A nanobody against a dinitrogenase iron-molybdenum cofactor biosynthesis domain-containing protein

The surface that the binder covers is made mostly of two helices, together with the loops that follow them and a few residues from nearby strands. It belongs to a dinitrogenase iron-molybdenum cofactor biosynthesis domain-containing protein from Desulfurobacteriaceae, and the sequence shown may be a single domain of that protein. The binder is a nanobody (VHH) of 120 residues.

Target sequence: MKIAVPVTEDKRETEVTEFGRAPFFAIIEENNVRFVKNPGSEASSGAGVKASQFIINEGVEKVILKKPAGPHASSALEQAGIKVEIREGLKTLNEIF

Starting nanobody: EVQLVESGGGLVQPGGSLTLSCAASGFTFSSSNMAWYRQAPGKKRELVAGINSGGNTRYDDSVKGRFTISRDNAKNSVYLQMNSLRAEDTAVYYCARFTLLSSGRIDHVWGQGTLVTVSS

Here is the predicted structure of the unmutated complex.
């Protein structure tokens, strides 16, 4: 399963952050992790939709978030068939392993 | 004009296999995101499998390990290999092109569908 997590830095010790304007996504596949810049982080508007487009293009099946994404992003992910798991209290990427 | 034409549906026994095909025309296929959806009687149309322009795939959990989506850009075609079929896989299967609009909505172009019936 390919999972995306919005994160602040491109390293494993990173903190988890909000979906739309996260600097990076951690892409997790069979315990392998890679970091990719989020095109939504630099958007003047529509950050959540741009982040959602990136997630869709990456073939992500699930997103793990510390809180719900904005309404447009949540709608885009749902319509694309991408599962959203909310882990209230989630602070760091290492907590997901 | 954009056209998606499905084929390969039919009647099959539980545990059997089918390959669905979708021939696309009227758009640049190699740069498009494609998917298979299905709709059983009385249920909403649901995503089965998707494949983006770069070849990255995703699957609904109910079909993972049994179904495989693939594409052939030279033939402008997308395929769904369905193995270990179950009665609950009975549905009309639709090929679709999907596009995320700036509004956050997904725009679909649908084929006419092909019926898959899994029955003893």
């Amino acid at each position: 399963m390919k999972i995306a997590v919005p994160v602040t830095e491109d390293k494993r010790e990173t903190e988890v952050t909000e979906f739309g304007r996260a600097p990076f996504f951690a892409i997790i596949e069979e315990n392998n992790v890679r970091f990719v810049k989020n095109p939504g982080s630099e958007a003047s508007s529509g950050a959540g939709v741009k982040a959602s487009q990136f997630i869709i293009n990456e073939g992500v099946e699930k997103v793990i978030l510390k809180k719900p994404a904005g309404p447009h992003a949540s709608s885009a992910l749902e319509q694309a068939g991408i599962k959203v798991e909310i882990r209230e209290g989630l602070k760091t990427l290492n907590e997901i392993f | 004009e954009v056209q998606l034409v499905e084929s390969g549906g039919g009647l099959v026994q539980p545990g059997g296999s089918l390959t669905l095909s979708c021939a696309a025309s009227g758009f640049t296929f190699s740069s498009s995101n494609m998917a298979w959806y299905r709709q059983a009687p009385g249920k909403k149309r649901e995503l089965v499998a998707g494949i983006n322009s770069g070849g990255n795939t995703r699957y609904d959990d109910s079909v993972k390990g049994r179904f495989t989506i693939s594409r052939d850009n030279a033939k402008n075609s997308v395929y769904l290999q369905m193995n270990s079929l179950r009665a609950e896989d009975t549905a009309v299967y639709y090929c679709a092109r999907f596009t995320l609009l700036s509004s956050g909505r997904i725009d679909h172009v649908w084929g006419q569908g092909t019926l898959v019936t899994v029955s003893s």

All structures here are computed, and the effect of each substitution is inferred from the modelled interface rather than measured. Residues are numbered sequentially along each chain, not by an antibody convention. Every design is made from, and compared with, the best nanobody so far, called the reference. The first reference is the starting nanobody, whose placement on the target is uncertain.

The first design is R58K+S102V+I106T, which is predicted to bind more weakly than the reference. It exchanges one positive side chain for another in CDR2 and alters the polarity of two CDR3 positions. Neither nanobody has a dependable pose, so contacts cannot explain the difference.

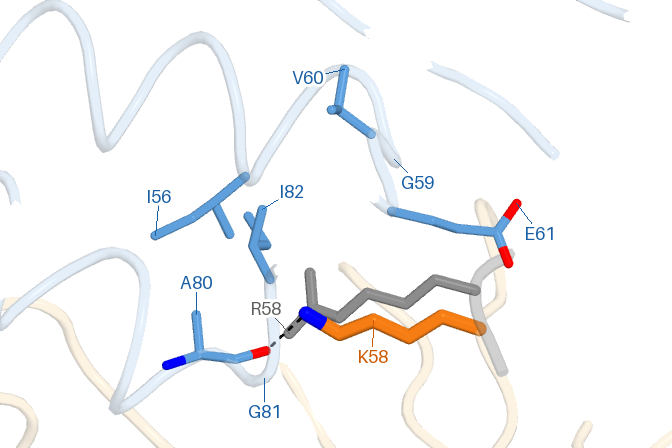
R58K is shown with target residues including G59, E61 and A80, with the old side chain gray, the new one orange and the target's residues blue. The close-ups each come from a single predicted structure, whose polar contacts are dashed; the discussion ignores those that don't recur across predictions.

Swapping in L100A is expected to leave the nanobody a weaker binder. Alanine removes most of a hydrophobic side chain from CDR3, but with both placements uncertain, the loss cannot be traced to a particular contact.

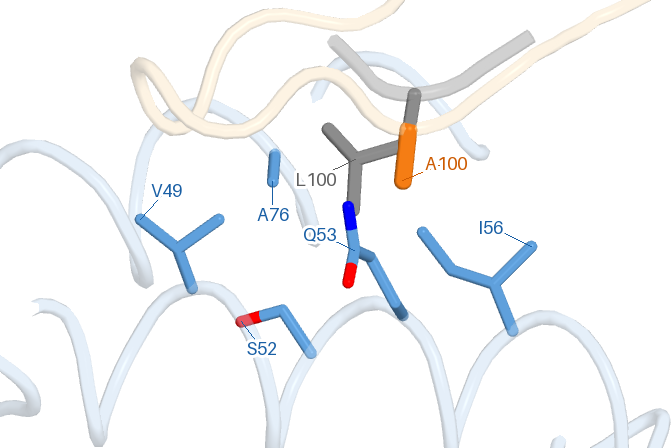
L100A is shown with target V49, S52, Q53, I56 and A76.

For L100F, the prediction is poorer binding. Again there is no reliable pose to interpret. Since both a smaller side chain and a larger aromatic one fall short, leucine's size and shape may suit this position.

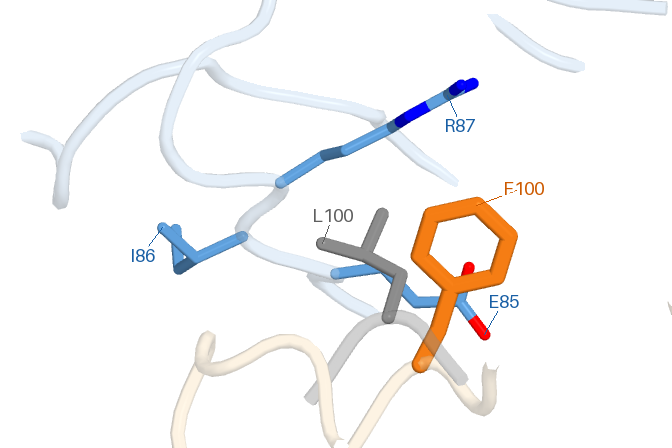
L100F is shown with target E85, I86 and R87, with the old binder laid onto the new pose.

The predicted affinity of the H108F design rises above that of the reference. The nanobody now takes a defined position, in which F108 of CDR3 just grazes target Q79. So light a contact hardly explains the gain, and the less polar ring may also help to settle the loop. H108F is carried forward in the new reference.

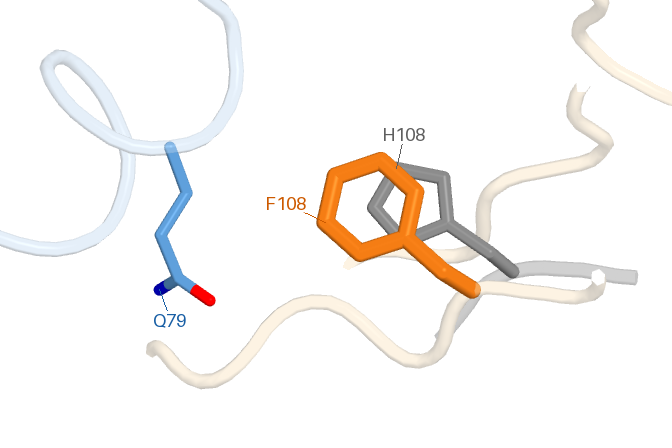
H108F is shown with target Q79.

In modelled binding, G104L underperforms the reference. The backbone of G104 in CDR3 forms a hydrogen bond with target Q79, whereas the leucine design cannot be placed with confidence. Glycine allows a close approach and unusual backbone angles, either of which leucine could obstruct.

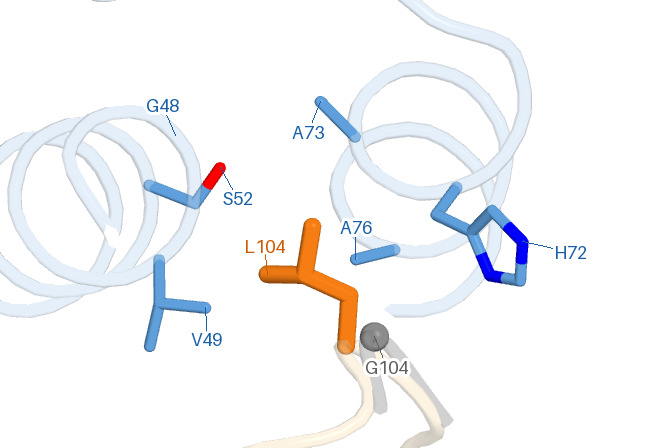
G104L is shown with target residues including V49, H72 and A76.

The R58Y design is predicted to bind far more weakly than the reference. R58 in CDR2 lies against target G59, E61 and A80 and donates a hydrogen bond to the A80 backbone. With tyrosine, the pose becomes uncertain. A long, positive side chain plausibly suits a site offering a backbone carbonyl and an acidic neighbour better than a rigid, neutral ring does.

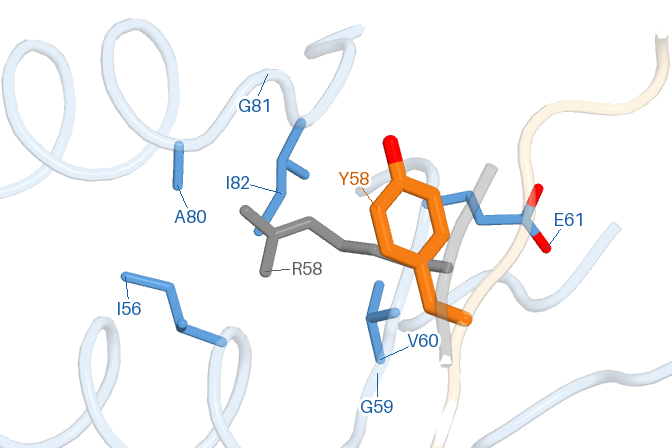
R58Y is shown with target residues including G59, E61 and A80.

Introducing R58K+F98I+L100N is expected to make a much weaker binder. In the reference, R58 bonds to the target backbone, F98 rests on target I56, and L100 nestles among target V49, S52, Q53 and A76. The new design has no trustworthy placement. Lysine is shorter than arginine and asparagine is more polar than leucine, but the substitutions arrive together and none can be blamed alone.

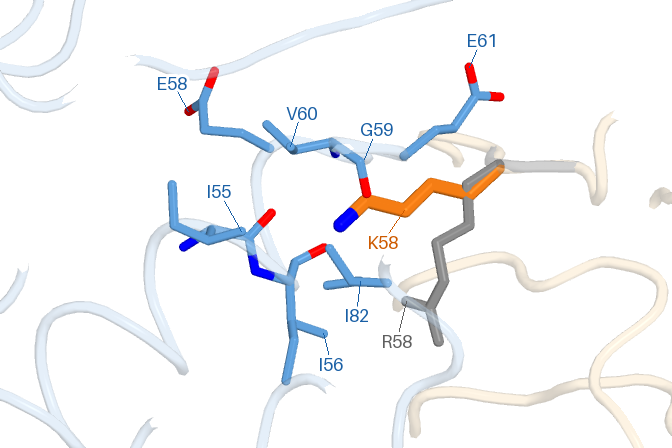
R58K is shown with target residues including G59, E61 and I82, with the variant laid onto the earlier design's pose.

The computed result for S102Y is poorer binding. S102 in CDR3 only brushes target V49, while the tyrosine reaches target S45 and forms a hydrogen bond. The contacts do not explain the decline, although a new hydrogen bond need not repay the cost of shedding water and immobilising a large side chain.

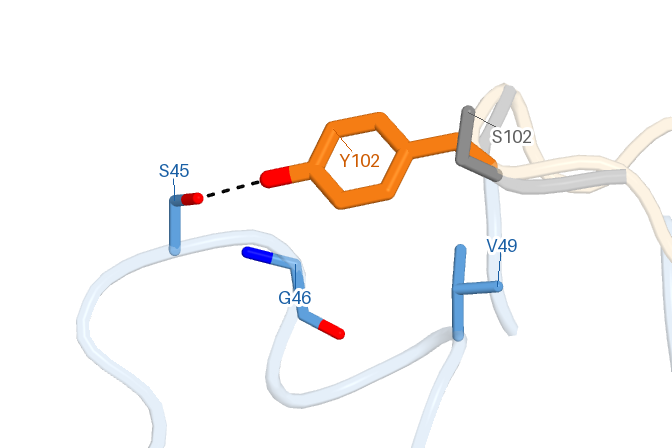
S102Y is shown with target S45, G46 and V49.

With I106Y, predicted affinity sinks far below that of the reference. I106 in CDR3 sits against target Q79 and A80, and its backbone hydrogen-bonds to Q79. The tyrosine design has no well-defined pose, perhaps because the longer ring cannot fit while the backbone stays close enough to bond.

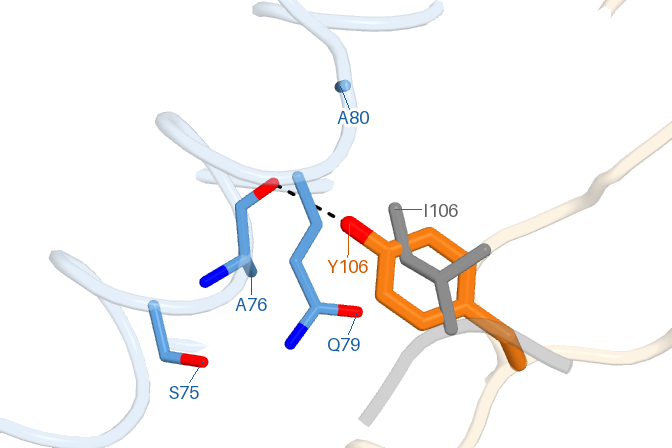
I106Y is shown with target S75, A76, Q79 and A80.

The modelled binding of N33Q outperforms the reference by a wide margin. N33 in CDR1 lightly touches target Q53 and N57, and glutamine, longer by a methylene group, skims target I56 as well. Elsewhere, binder K64 comes to rest against target E61, and binder G104 gains a hydrogen bond to target A76, backbone to backbone. The local change is small, so the benefit may come from better seating of the whole nanobody. The reference now carries N33Q+H108F.

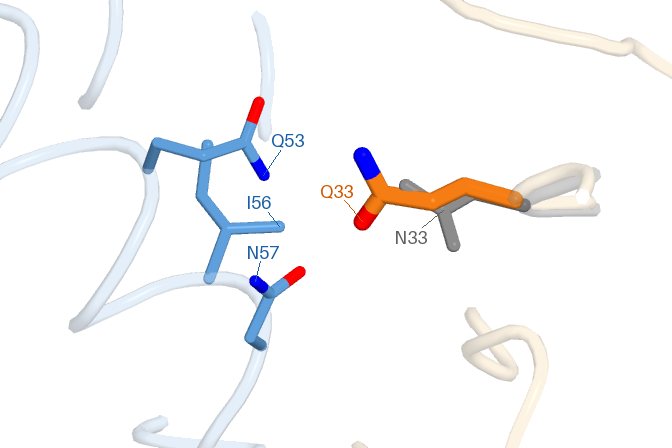
N33Q is shown with target Q53, I56 and N57.

The next design, R58H+L100I+L101V, is predicted to bind far more weakly than the reference. It alters R58, with its bond to target A80, L100, which lies against both target helices, and L101, which only grazes target V49. No reliable pose remains. Histidine's shorter reach and isoleucine's different branching are plausible causes, but their effects cannot be separated.

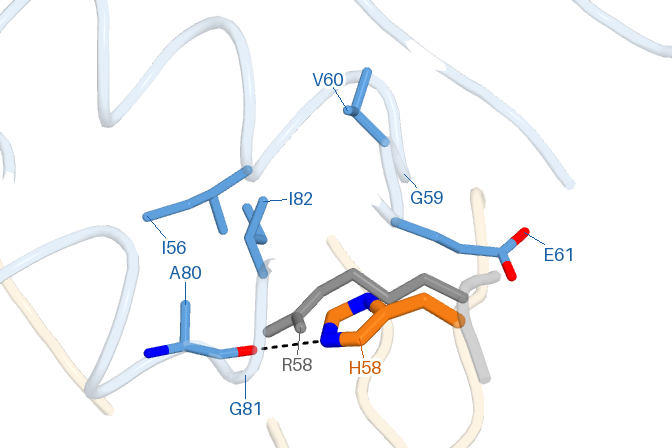
R58H is shown with target residues including G59, E61 and A80.

Swapping in F98Y is expected to weaken binding. Both the old and the new ring in CDR3 rest against target I56, so the contacts leave the difference unexplained. One possibility is that the added hydroxyl is partly buried without a good partner.

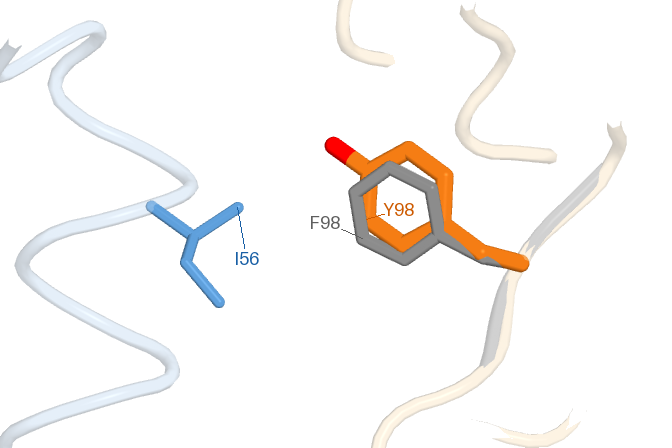
F98Y is shown with target I56.

For Y59I+G104R+I106N, the prediction is much poorer binding. Each original residue bonds to the target through its backbone: Y59 to target E61, G104 to target A76 and Q79, and I106 to target Q79. After substitution, the placement is uncertain. Added bulk at 104 and lost hydrophobic packing at 106 could displace the CDR3 backbone, though the change at 59 may also contribute.

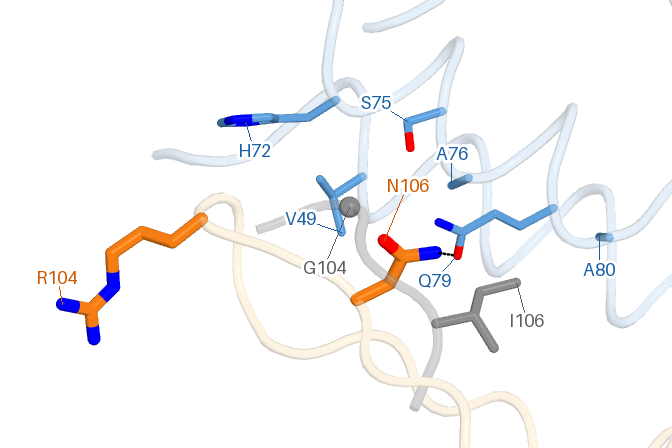
I106N and G104R are shown with target residues including H72, A76, Q79 and A80.

The expected affinity of L101W+S102F+G104S falls far below that of the reference. L101 and S102 make only glancing contact with target V49, and S102 with target H72 too, while G104 bonds to target A76 and Q79. The new design cannot be positioned reliably. The large rings may crowd the loop, or the loss of glycine may distort it.

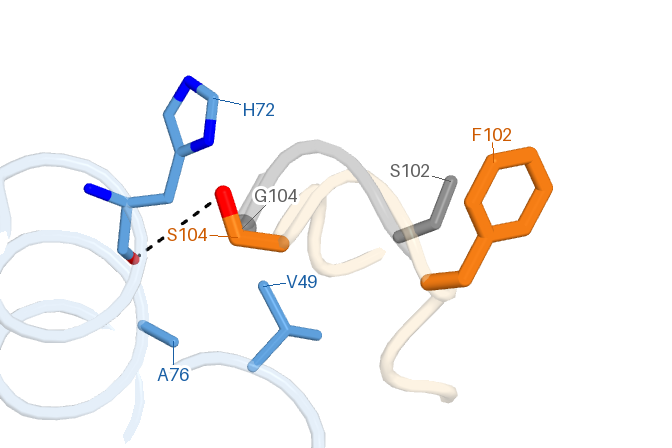
G104S and S102F are shown with target V49, H72 and A76.

In computed binding, N52S+N56R+F98L outperforms the reference. In CDR2, S52 keeps the hydrogen bond that asparagine makes to the backbone of target N57 and adds packing against that residue. R56 gives up asparagine's bonds to the backbone of target N57 and E58, instead lying along E58 and forming a salt bridge with it, despite the like charges of target K2 and R34 nearby.

Unlike F98, L98 has no persistent contact with the target, but binder Q33 now presses against target I56. Binder R58 loses its packing against target A80 while keeping the hydrogen bond. The salt bridge is an attractive explanation for the gain, although no design isolates it. All three substitutions pass into the reference.

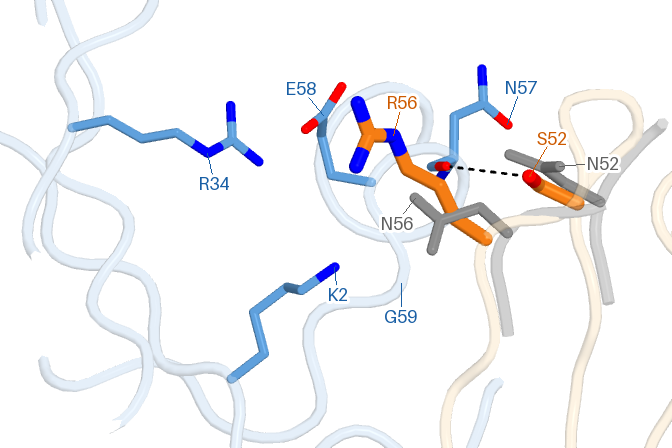
N56R and N52S are shown with target K2, R34, N57, E58 and G59.

The S102H design is predicted to bind about as strongly as the reference. Histidine, like serine, only brushes target V49 and H72, which fits a position at the rim of the interface. The reference keeps S102.

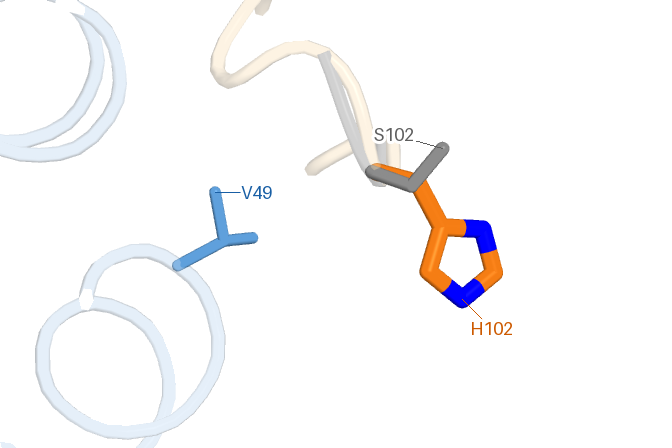
S102H is shown with target V49.

The best design overall is N33Q+N52S+N56R+F98L+H108F. It has a confidently modelled interface and is predicted to bind far better than the starting nanobody.

Final sequence: EVQLVESGGGLVQPGGSLTLSCAASGFTFSSSQMAWYRQAPGKKRELVAGISSGGRTRYDDSVKGRFTISRDNAKNSVYLQMNSLRAEDTAVYYCARLTLLSSGRIDFVWGQGTLVTVSS

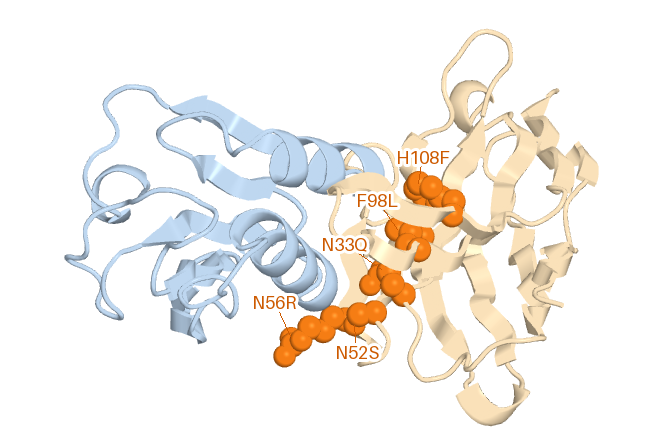
The whole final complex is shown with the target pale blue, the binder pale orange and the side chains that differ from the start as orange spheres.

The predictions favor a binder whose CDR3 fits closely against the target's helices. That means leucine at 100 against target V49, S52, Q53 and A76, glycine at 104 with its backbone bonded to target A76 and Q79, and isoleucine at 106 against target Q79 and A80. Phenylalanine at 108 and glutamine at 33, which finally rest on target Q79 and I56 respectively, each improve predicted binding as single substitutions.

Around the target's acidic E58 and E61, the predictions favor long, positive side chains, most clearly arginine at 58. Arginine at 56, serine at 52 and leucine at 98 are supported only as a set. The framework also takes part, although its positions are untested: Y37 bonds to the backbone of target Q79, L47 covers target G81, and D60 and K64 form salt bridges with target K83 and E61 respectively.

The substitutions to avoid, on these predictions, are tyrosine at 58 or 106 above all, followed by tyrosine at 98 or 102, leucine at 104, and alanine or phenylalanine at 100. Position 102 accepts serine or histidine about equally, and simply enlarging CDR3 side chains is a poor guide to what this surface prefers.